# Substitutions in a minibinder against a Burkholderiales oxidoreductase

The target is an NAD(P)H-dependent oxidoreductase from Burkholderiales.

Target sequence: MSDLRLLGLSGSLRRESNNTALLRTLQDSMPADIELSVKTLHGIPLYDQDLENRGTPRAVVELRVEIAASDGLVICSPEYNCGMPGVLKNALDWASRPASASPMKGKPVLIVTSSPAFTGGVRAQAHLREVLTGMLARVIVWPQVVIAGVHGKVQNGRVADETTVQFLHEAVGGLAAEISLLRRSLA

Starting binder: MSKKKRALKIIKALADTFPGKKAKKIKKQYKAAKKSSNDTIRILKKVVDDAFDDDDDADAILKLLK

The predicted pose of the binder on its target:
């Protein structure tokens, strides 16, 4: 039985995404007291206020409930044009509503970015931090988790590089510690 | 978080995401669940049964409790 339930959001729709592989690796390798669920962002329509006014789409209801039910988020994103992919921004736009009662408000978040490039998605890191902070998510204070050269670190849908696995485990440990600290403060 | 606390967060998220009369009903159920921690899981099941016509949609939400 896990003490902590994390929701991993993959910012890529590709079946062979390295970002999904990073999350699947964490899902398979977390200690028994941490459960990580992996969610891809398929089926979420483009944000449209007219659509929202007619009734929130089922995929959006599910997304908001899954976020609300989680103890924290691990957002794993590629960098596309110096920022996060459109699919991820769209999901966050939906999840951040309504602004006064968003399940993102106060939610502990760890940001992971990856890229084939040496920089590992550092610009997507900055873009995500600005957006998440703007919707009042609690992005943890932790060294940036950037996975450079990611294509050489993933085999068969999982991270093969042991140093990278350990690096990711340490980052999730930081998220878990922040969640524990918040629980003590609110108790 | 505890199963009861997770259930309460799910009820709140549903109350905040549905429009109109459905939202109003769920908000009343949320307030009741906050006042009586022993009833929270039962109230969530009622909320989900009333809010979703499709049993598969209802079951997907309830699986978050495990």
């Amino acid at each position: 039985m896990s003490d902590l339930r994390l929701l991993g959001l993959s910012g890529s729709l590709r079946r062979e995404s390295n970002n999904t592989a990073l999350l699947r690796t964490l899902q398979d390798s977390m200690p028994a007291d941490i459960e990580l669920s992996v969610k891809t962002l398929h089926g979420i329509p483009l944000y449209d206020q007219d659509l929202e006014n007619r009734g929130t789409p089922r995929a959006v209801v599910e997304l908001r409930v899954e976020i609300a039910a989680s103890d924290g988020l691990v957002i794993c994103s590629p960098e596309y044009n110096c920022g996060m992919p459109g699919v991820l921004k769209n999901a966050l736009d939906w999840a951040s509503r309504p602004a006064s009662a968003s399940p993102m408000k106060g939610k502990p978040v760890l940001i992971v970015t990856s890229s084939p490039a040496f920089t590992g998605g550092v610009r997507a890191q900055a873009h995500l931090r600005e957006v998440l902070t703007g919707m009042l998510a609690r992005v943890i204070v932790w060294p940036q988790v950037v996975i450079a050269g990611v294509h050489g670190k993933v085999q068969n849908g999982r991270v093969a590089d042991e140093t990278t696995v350990q690096f990711l485990h340490e980052a999730v440990g930081g998220l878990a510690a922040e969640i524990s600290l918040l629980r003590r403060s609110l108790a | 978080m505890s199963k009861k606390k997770r259930a309460l967060k799910i009820i709140k998220a549903l109350a905040d995401t549905f429009p109109g009369k459905k939202a109003k009903k769920i908000k009343k159920q949320y307030k009741a669940a906050k006042k009586s921690s022993n009833d929270t899981i039962r109230i969530l099941k009622k909320v989900v049964d009333d809010a979703f016509d499709d049993d598969d949609d209802a079951d997907a939400i309830l699986k978050l409790l495990k």

All structures and effects on binding described here are computational predictions, not measurements.

## Variant 1

The binder receives Ile10→Phe, Lys12→Gln, Phe52→Val and Asp57→Gln. In helix 1, Ile10 rests on the target's Val65 and Ala69, while Lys12 grazes its Ala101. Loop residue Phe52 brushes the target's Val61, and Asp57 in helix 4 forms a salt bridge with its Arg58.

This variant is predicted to be far less able to bind, and no reliable pose emerges. Crowding at position 10 and loss of the salt bridge are plausible causes, but the substitutions cannot be separated.

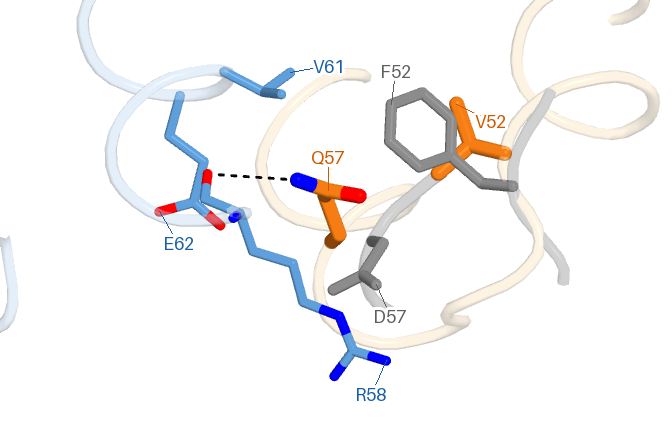
Asp57→Gln and Phe52→Val near the target's Arg58, Val61 and Glu62, with old side chains gray, new ones orange and target residues blue. Here and below, any dashes link polar atoms that lie close in one sampled model; the text goes by what most predictions agree on, which may be fewer bonds.

## Variant 2

Lys46→Glu reverses a charge in binder helix 3, at a position with no persistent target contact.

Modeling suggests that the binder roughly retains its affinity. The glutamate also stays clear of the target, which probably explains the indifference. The starting design remains the current lead.

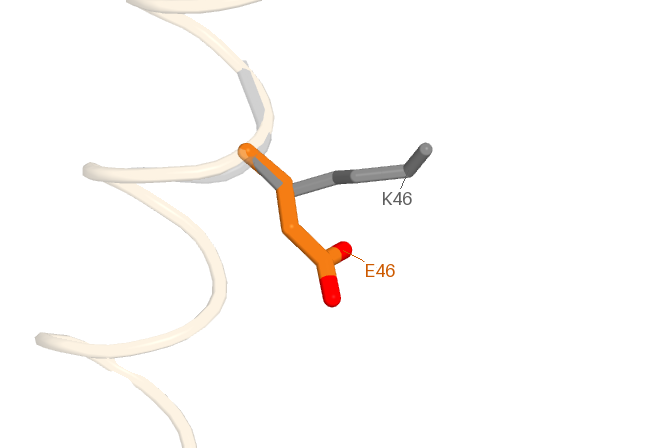
Lys46→Glu, with no target residue near enough to draw.

## Variant 3

Lys9→Glu and Ala13→Gly alter binder helix 1, where Lys9 skims the target's Ala68 and Ala13 sits on its Val65. Leu64→Phe and Lys66→Ser alter the C-terminal end. There, Leu64 covers the target's Val65, Glu66 and Ala69 and makes a backbone hydrogen bond to its Arg5, which the binder's Lys66 also touches.

With these in place, the predicted interaction weakens sharply, and the binder cannot be placed with confidence. Glycine may loosen the helix, and phenylalanine may fit poorly in the leucine's space.

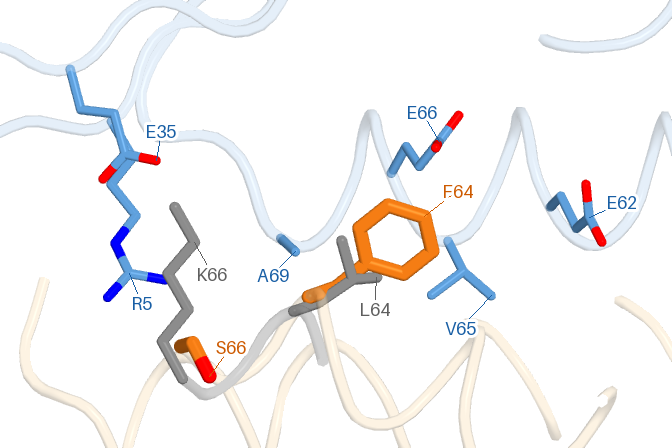
Leu64→Phe and Lys66→Ser, laid onto the earlier design's pose, near the target's Arg5, Val65, Glu66 and Ala69.

## Variant 4

Here the binder carries Ile10→Phe, Lys12→Leu, Phe18→Tyr and Leu64→Val. Ile10 and Leu64 share the target's Val65 and Ala69, while Lys12 and loop residue Phe18 lightly touch its Ala101 and Val61, respectively.

The computed affinity falls steeply, with no dependable pose. Both variants containing Phe10 fare this way, as do both that replace Leu64, hinting that this hydrophobic patch is particular about shape.

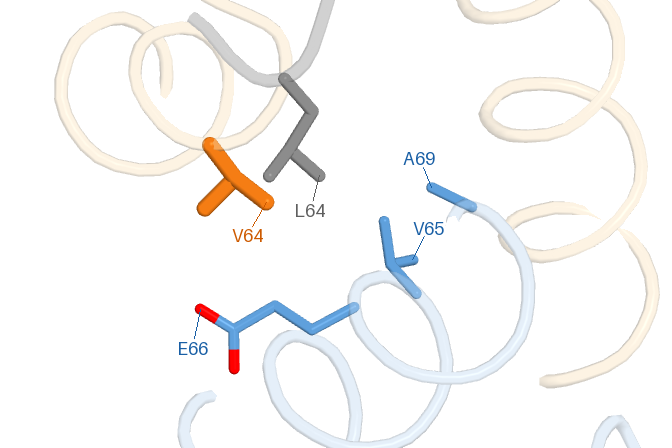
Leu64→Val beside the target's Val65, Glu66 and Ala69.

## Variant 5

Pro19→Lys changes the loop after binder helix 1, where the proline makes no lasting contact with the target.

The prediction points to an affinity gain, and this variant becomes the current lead. Lys19 lies against the target's Glu52, and the binder's Leu65 gains a backbone hydrogen bond to the target's Arg5. The substitution stands alone, so it earns the credit. A long, positive side chain probably suits this polar edge of the site, and removing proline may also let the loop settle.

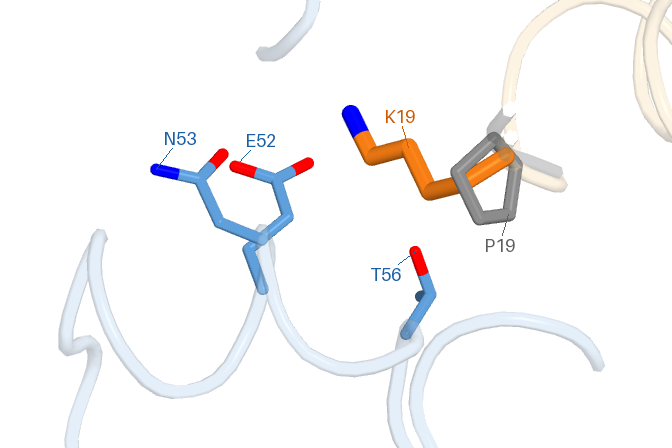
Pro19→Lys near the target's Glu52, Asn53 and Thr56.

## Variant 6

The binder takes Met1→Glu, Arg6→Asp, Thr17→Ala and Phe52→Trp. Met1 and Arg6 hold the target's Asp71, through a backbone hydrogen bond and a salt bridge respectively. Thr17, in helix 1, hydrogen-bonds to the target's Thr56 and Arg64, and both it and Phe52 lean on the target's Val61.

This variant is expected to bind much less well than the current lead, which stays. Asp6 pairs with the target's Arg5, but both links to Asp71 disappear. Ala17 keeps a backbone bond to the target's Arg64 while losing Thr56, and Trp52 extends to its Arg58. The binder's Ile10 and Leu64 both leave the target's Val65, so the new contacts probably cannot make up for a disturbed hydrophobic center.

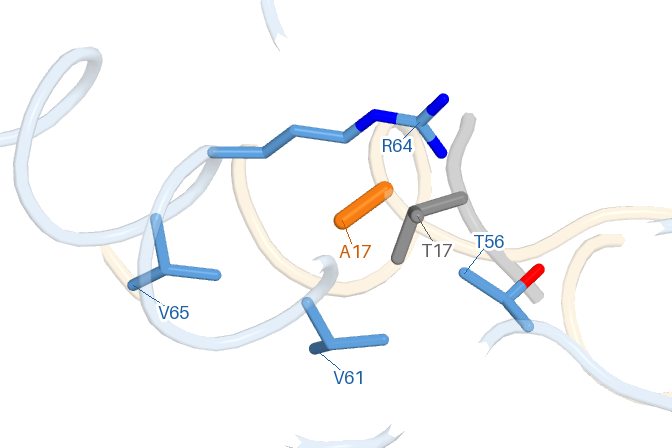
Thr17→Ala among the target's Thr56, Val61, Arg64 and Val65.

## Variant 7

Leu14→Ser and Asp16→Asn in binder helix 1 accompany Phe52→Tyr and Lys63→Arg. On the target, Leu14 contacts Val65, Asp16 contacts Pro98 and Ala101, Phe52 meets Val61, and Lys63 just reaches Arg5.

Modeling suggests that the binder loses affinity, and the current lead is kept. Asn16, Tyr52 and Arg63 preserve their predecessors' contacts, but Ser14 hardly reaches the target's Val65, and the binder's Leu65 loses its bond to the target's Arg5. A small polar serine is probably poor cover for the valine.

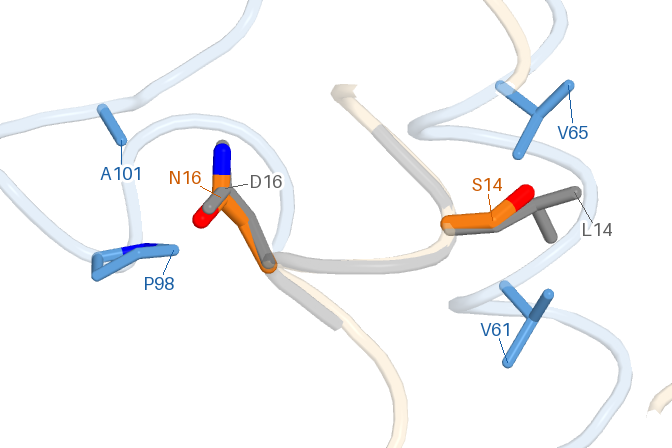
Asp16→Asn and Leu14→Ser with the target's Val61, Val65, Pro98 and Ala101.

## Variant 8

The binder substitutions are Ala13→Gly, Lys19→Pro, Phe52→Trp and Lys66→Arg. The original residues meet the target's Val65, Glu52, Val61 and Arg5, respectively, the last through a backbone hydrogen bond.

Once these are introduced, the modeled interaction becomes much weaker and lacks a trustworthy pose. Restoring proline undoes the earlier gain, but the starting design docks with proline there, so the other substitutions probably contribute. Gly13 and Trp52 have each appeared in another large predicted loss.

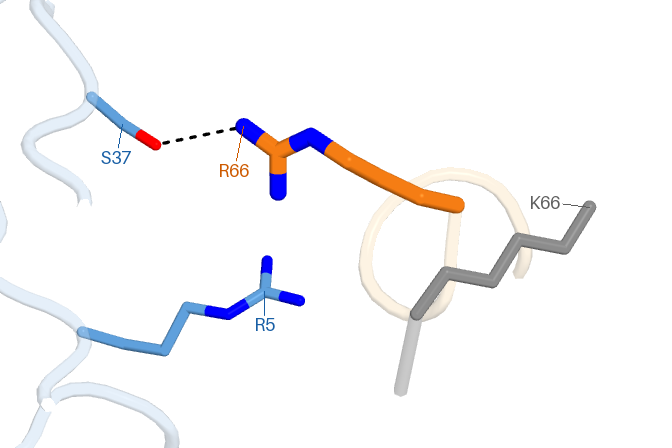
Lys66→Arg near the target's Arg5 and Ser37.

## Variant 9

Arg6→Gln, Lys9→Arg, Asp16→Glu and Asp57→Glu are combined in the binder. Arg6 and Asp57 form salt bridges to the target's Asp71 and Arg58. Lys9 lightly touches its Ala68, and Asp16 lies over its Pro98 and Ala101.

The computed affinity drops, leaving the current lead in place. Gln6 gives up the bridge to Asp71, which Arg9 takes over while hydrogen-bonding to the backbone of the target's Ala68 and Ala69. Glu57 keeps its bridge, but Glu16 loses the target's Pro98. The binder's Met1 also releases Asp71, and Ile10 leaves the target's Val65, suggesting that the relocated salt bridge does not preserve the seating of helix 1.

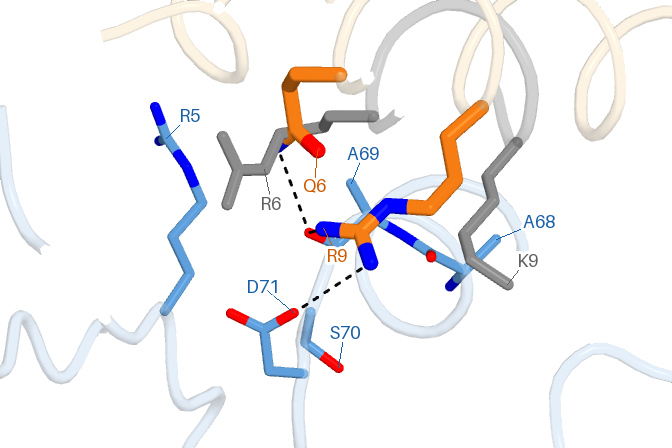
Arg6→Gln and Lys9→Arg near the target's Arg5, Ala68, Ala69, Ser70 and Asp71.

## Variant 10

The binder receives Asp16→Phe, Phe18→Tyr, Asp49→Met and Lys66→Asp. Asp16 faces the target's Pro98 and Ala101, Phe18 rests on its Val61, and the Lys66 backbone bonds to its Arg5. Asp49, in helix 3, has no stable target contact.

The prediction indicates tighter binding, making this the current lead. Phe16, Tyr18 and Asp66 keep the same partners, and Met49 stays off the interface. The binder's Lys9 settles onto the target's Ala68, while Lys19 loses its close contact with Glu52, so that contact seems dispensable. An aromatic ring should suit proline and alanine better than a carboxylate does, and an acidic tail may complement the target's Arg5, though neither effect is isolated.

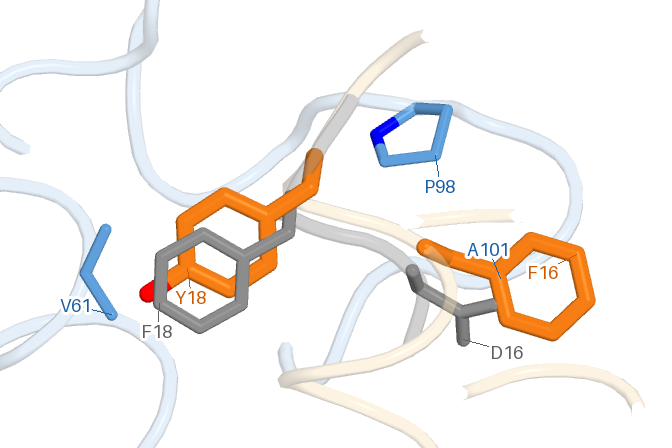
Asp16→Phe and Phe18→Tyr with the target's Val61, Pro98 and Ala101.

## Variant 11

This binder has Ile10→Leu, Lys19→Phe, Phe52→Leu and Leu65→Tyr. Ile10 sits on the target's Val65 and Ala69, Lys19 grazes its Glu52 and Asn53, Phe52 contacts its Val61, and the Leu65 backbone bonds to its Arg5.

The variant is thought to be far less able to bind, with no well-defined pose, and is set aside. Even leucine may not reproduce isoleucine's fit at position 10, though replacing the helpful Lys19 or disturbing the binder's own packing could also be responsible.

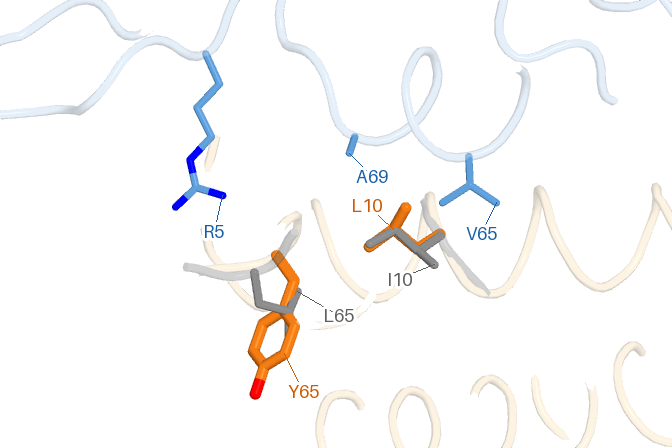
Ile10→Leu and Leu65→Tyr near the target's Arg5, Val65 and Ala69.

## Variant 12

Lys9→Glu joins Gln29→Lys in binder helix 2 and Asp55→Pro and Ala60→Lys in helix 4. Of the original residues, only Lys9 steadily contacts the target, at Ala68.

Modeling suggests that the binder gains affinity, and this becomes the current lead. Glu9 still lies on Ala68, Lys29 and Pro55 remain off the interface, and Lys60 forms a salt bridge with the target's Glu62. That bridge is an appealing explanation, especially as it may offset repulsion between Glu62 and the binder's Asp57, but it is not tested alone. Glu9, also present in variant 3, is evidently tolerated here.

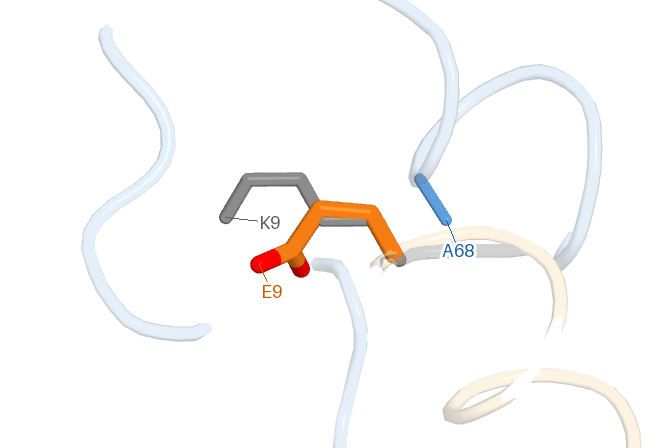
Lys9→Glu beside the target's Ala68.

## Variant 13

The binder takes Met1→Tyr, Glu9→Gly, Tyr18→Arg and Lys60→Tyr. The original residues engage the target's Asp71, Ala68, Val61 and Glu62, respectively.

The interaction is predicted to weaken greatly, so the current lead stands. Tyr1 abandons Asp71 and only brushes the target's Leu186, Gly9 scarcely touches Ala68, and Arg18 has no steady partner. Tyr60 trades the salt bridge for a hydrogen bond to the target's Glu66, and the binder's Arg6 approaches the like-charged target Arg183. The loss probably reflects several anchors slipping together.

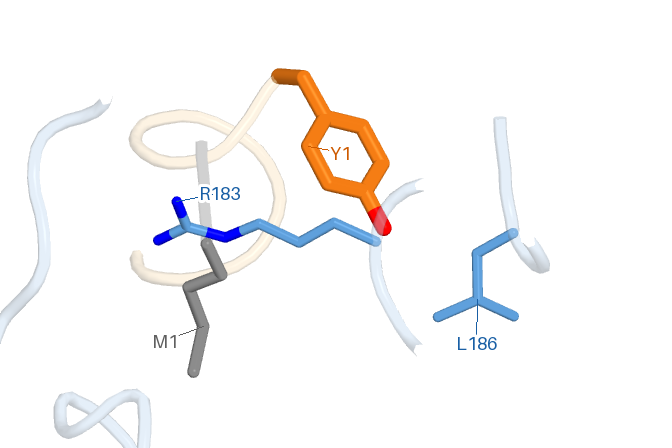
Met1→Tyr, with the old binder laid onto the new pose, near the target's Arg183 and Leu186.

## Variant 14

The binder substitutions are Glu9→Tyr, Phe16→Pro, Asp57→Asn and Asp66→Lys. On the target, Glu9 touches Ala68, Phe16 covers Pro98 and Ala101, Asp57 pairs with Arg58, and the Asp66 backbone bonds to Arg5.

The computed affinity is much lower, and the variant is dropped. Tyr9, Pro16 and Lys66 retain those contacts, but neutral Asn57 loses the salt bridge. The binder's Thr17 also loses its hold on the target's Thr56, Val61 and Arg64, plausibly because the neighboring proline distorts the end of helix 1.

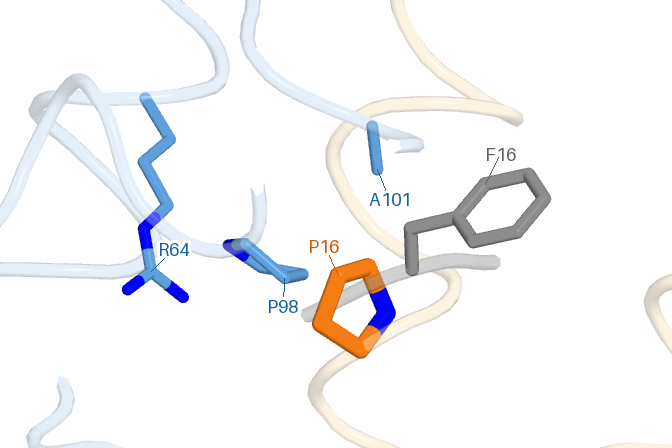
Phe16→Pro near the target's Arg64, Pro98 and Ala101.

## Variant 15

The binder receives Glu9→Ala, Lys12→Tyr, Phe16→Ala and Asp57→Glu. Glu9 rests on the target's Ala68, Lys12 on its Ala101 and Phe16 on both Pro98 and Ala101, while Asp57 bridges to its Arg58.

The prediction signals an affinity loss, and the current lead is retained. Ala9, Tyr12 and Glu57 keep their partners, but Ala16 reaches only Pro98. The binder's Tyr18 leaves the target's Val61, and Phe52 leaves its Arg58. Reduced aromatic coverage probably outweighs small contact gains by the binder's Thr17 and Leu64.

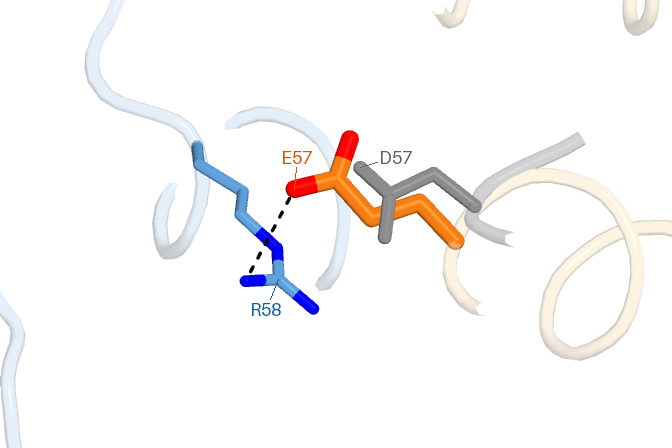
Asp57→Glu beside the target's Arg58.

## The final design and what the target wants

The best design is variant 12, which accumulates the substitutions of variants 5, 10 and 12. It is predicted to bind far better than the starting design, with a confidently modeled interface.

Final binder: MSKKKRALEIIKALAFTYKGKKAKKIKKKYKAAKKSSNDTIRILKKVVMDAFDDPDDADKILKLLD

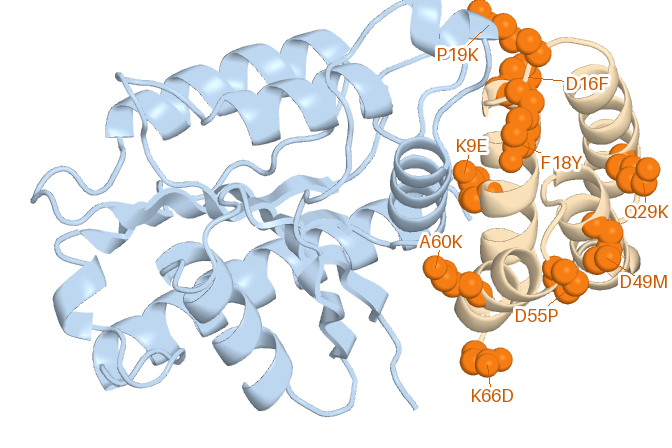
The final complex, with the target pale blue, the binder pale orange and side chains that differ from the start as orange spheres.

The predictions favor close-fitting aliphatic residues over the target's Val65 and Ala69, supplied by the binder's Ile10, Ala13, Leu14, Ile61 and Leu64. They favor binder aromatics alongside: Phe16 on the target's Pro98 and Ala101, and Tyr18 and Phe52 on its Val61.

Around this center, the favored designs provide polar partners. The binder's Met1 and Arg6 hold the target's Asp71, Thr17 bonds to its Thr56 and Arg64, and Lys19 now bonds to its Asn53. The binder's Asp57 and Lys60 complement the target's Arg58 and Glu62, while the C-terminal backbone engages its Arg5.

The predictions disfavor resizing the binder's central hydrophobic residues, putting glycine or proline into the contacting part of helix 1, and removing the charges at positions 6, 57 and 60. These cautions come from combined substitutions, so they are less secure than the isolated predicted gain from Pro19→Lys.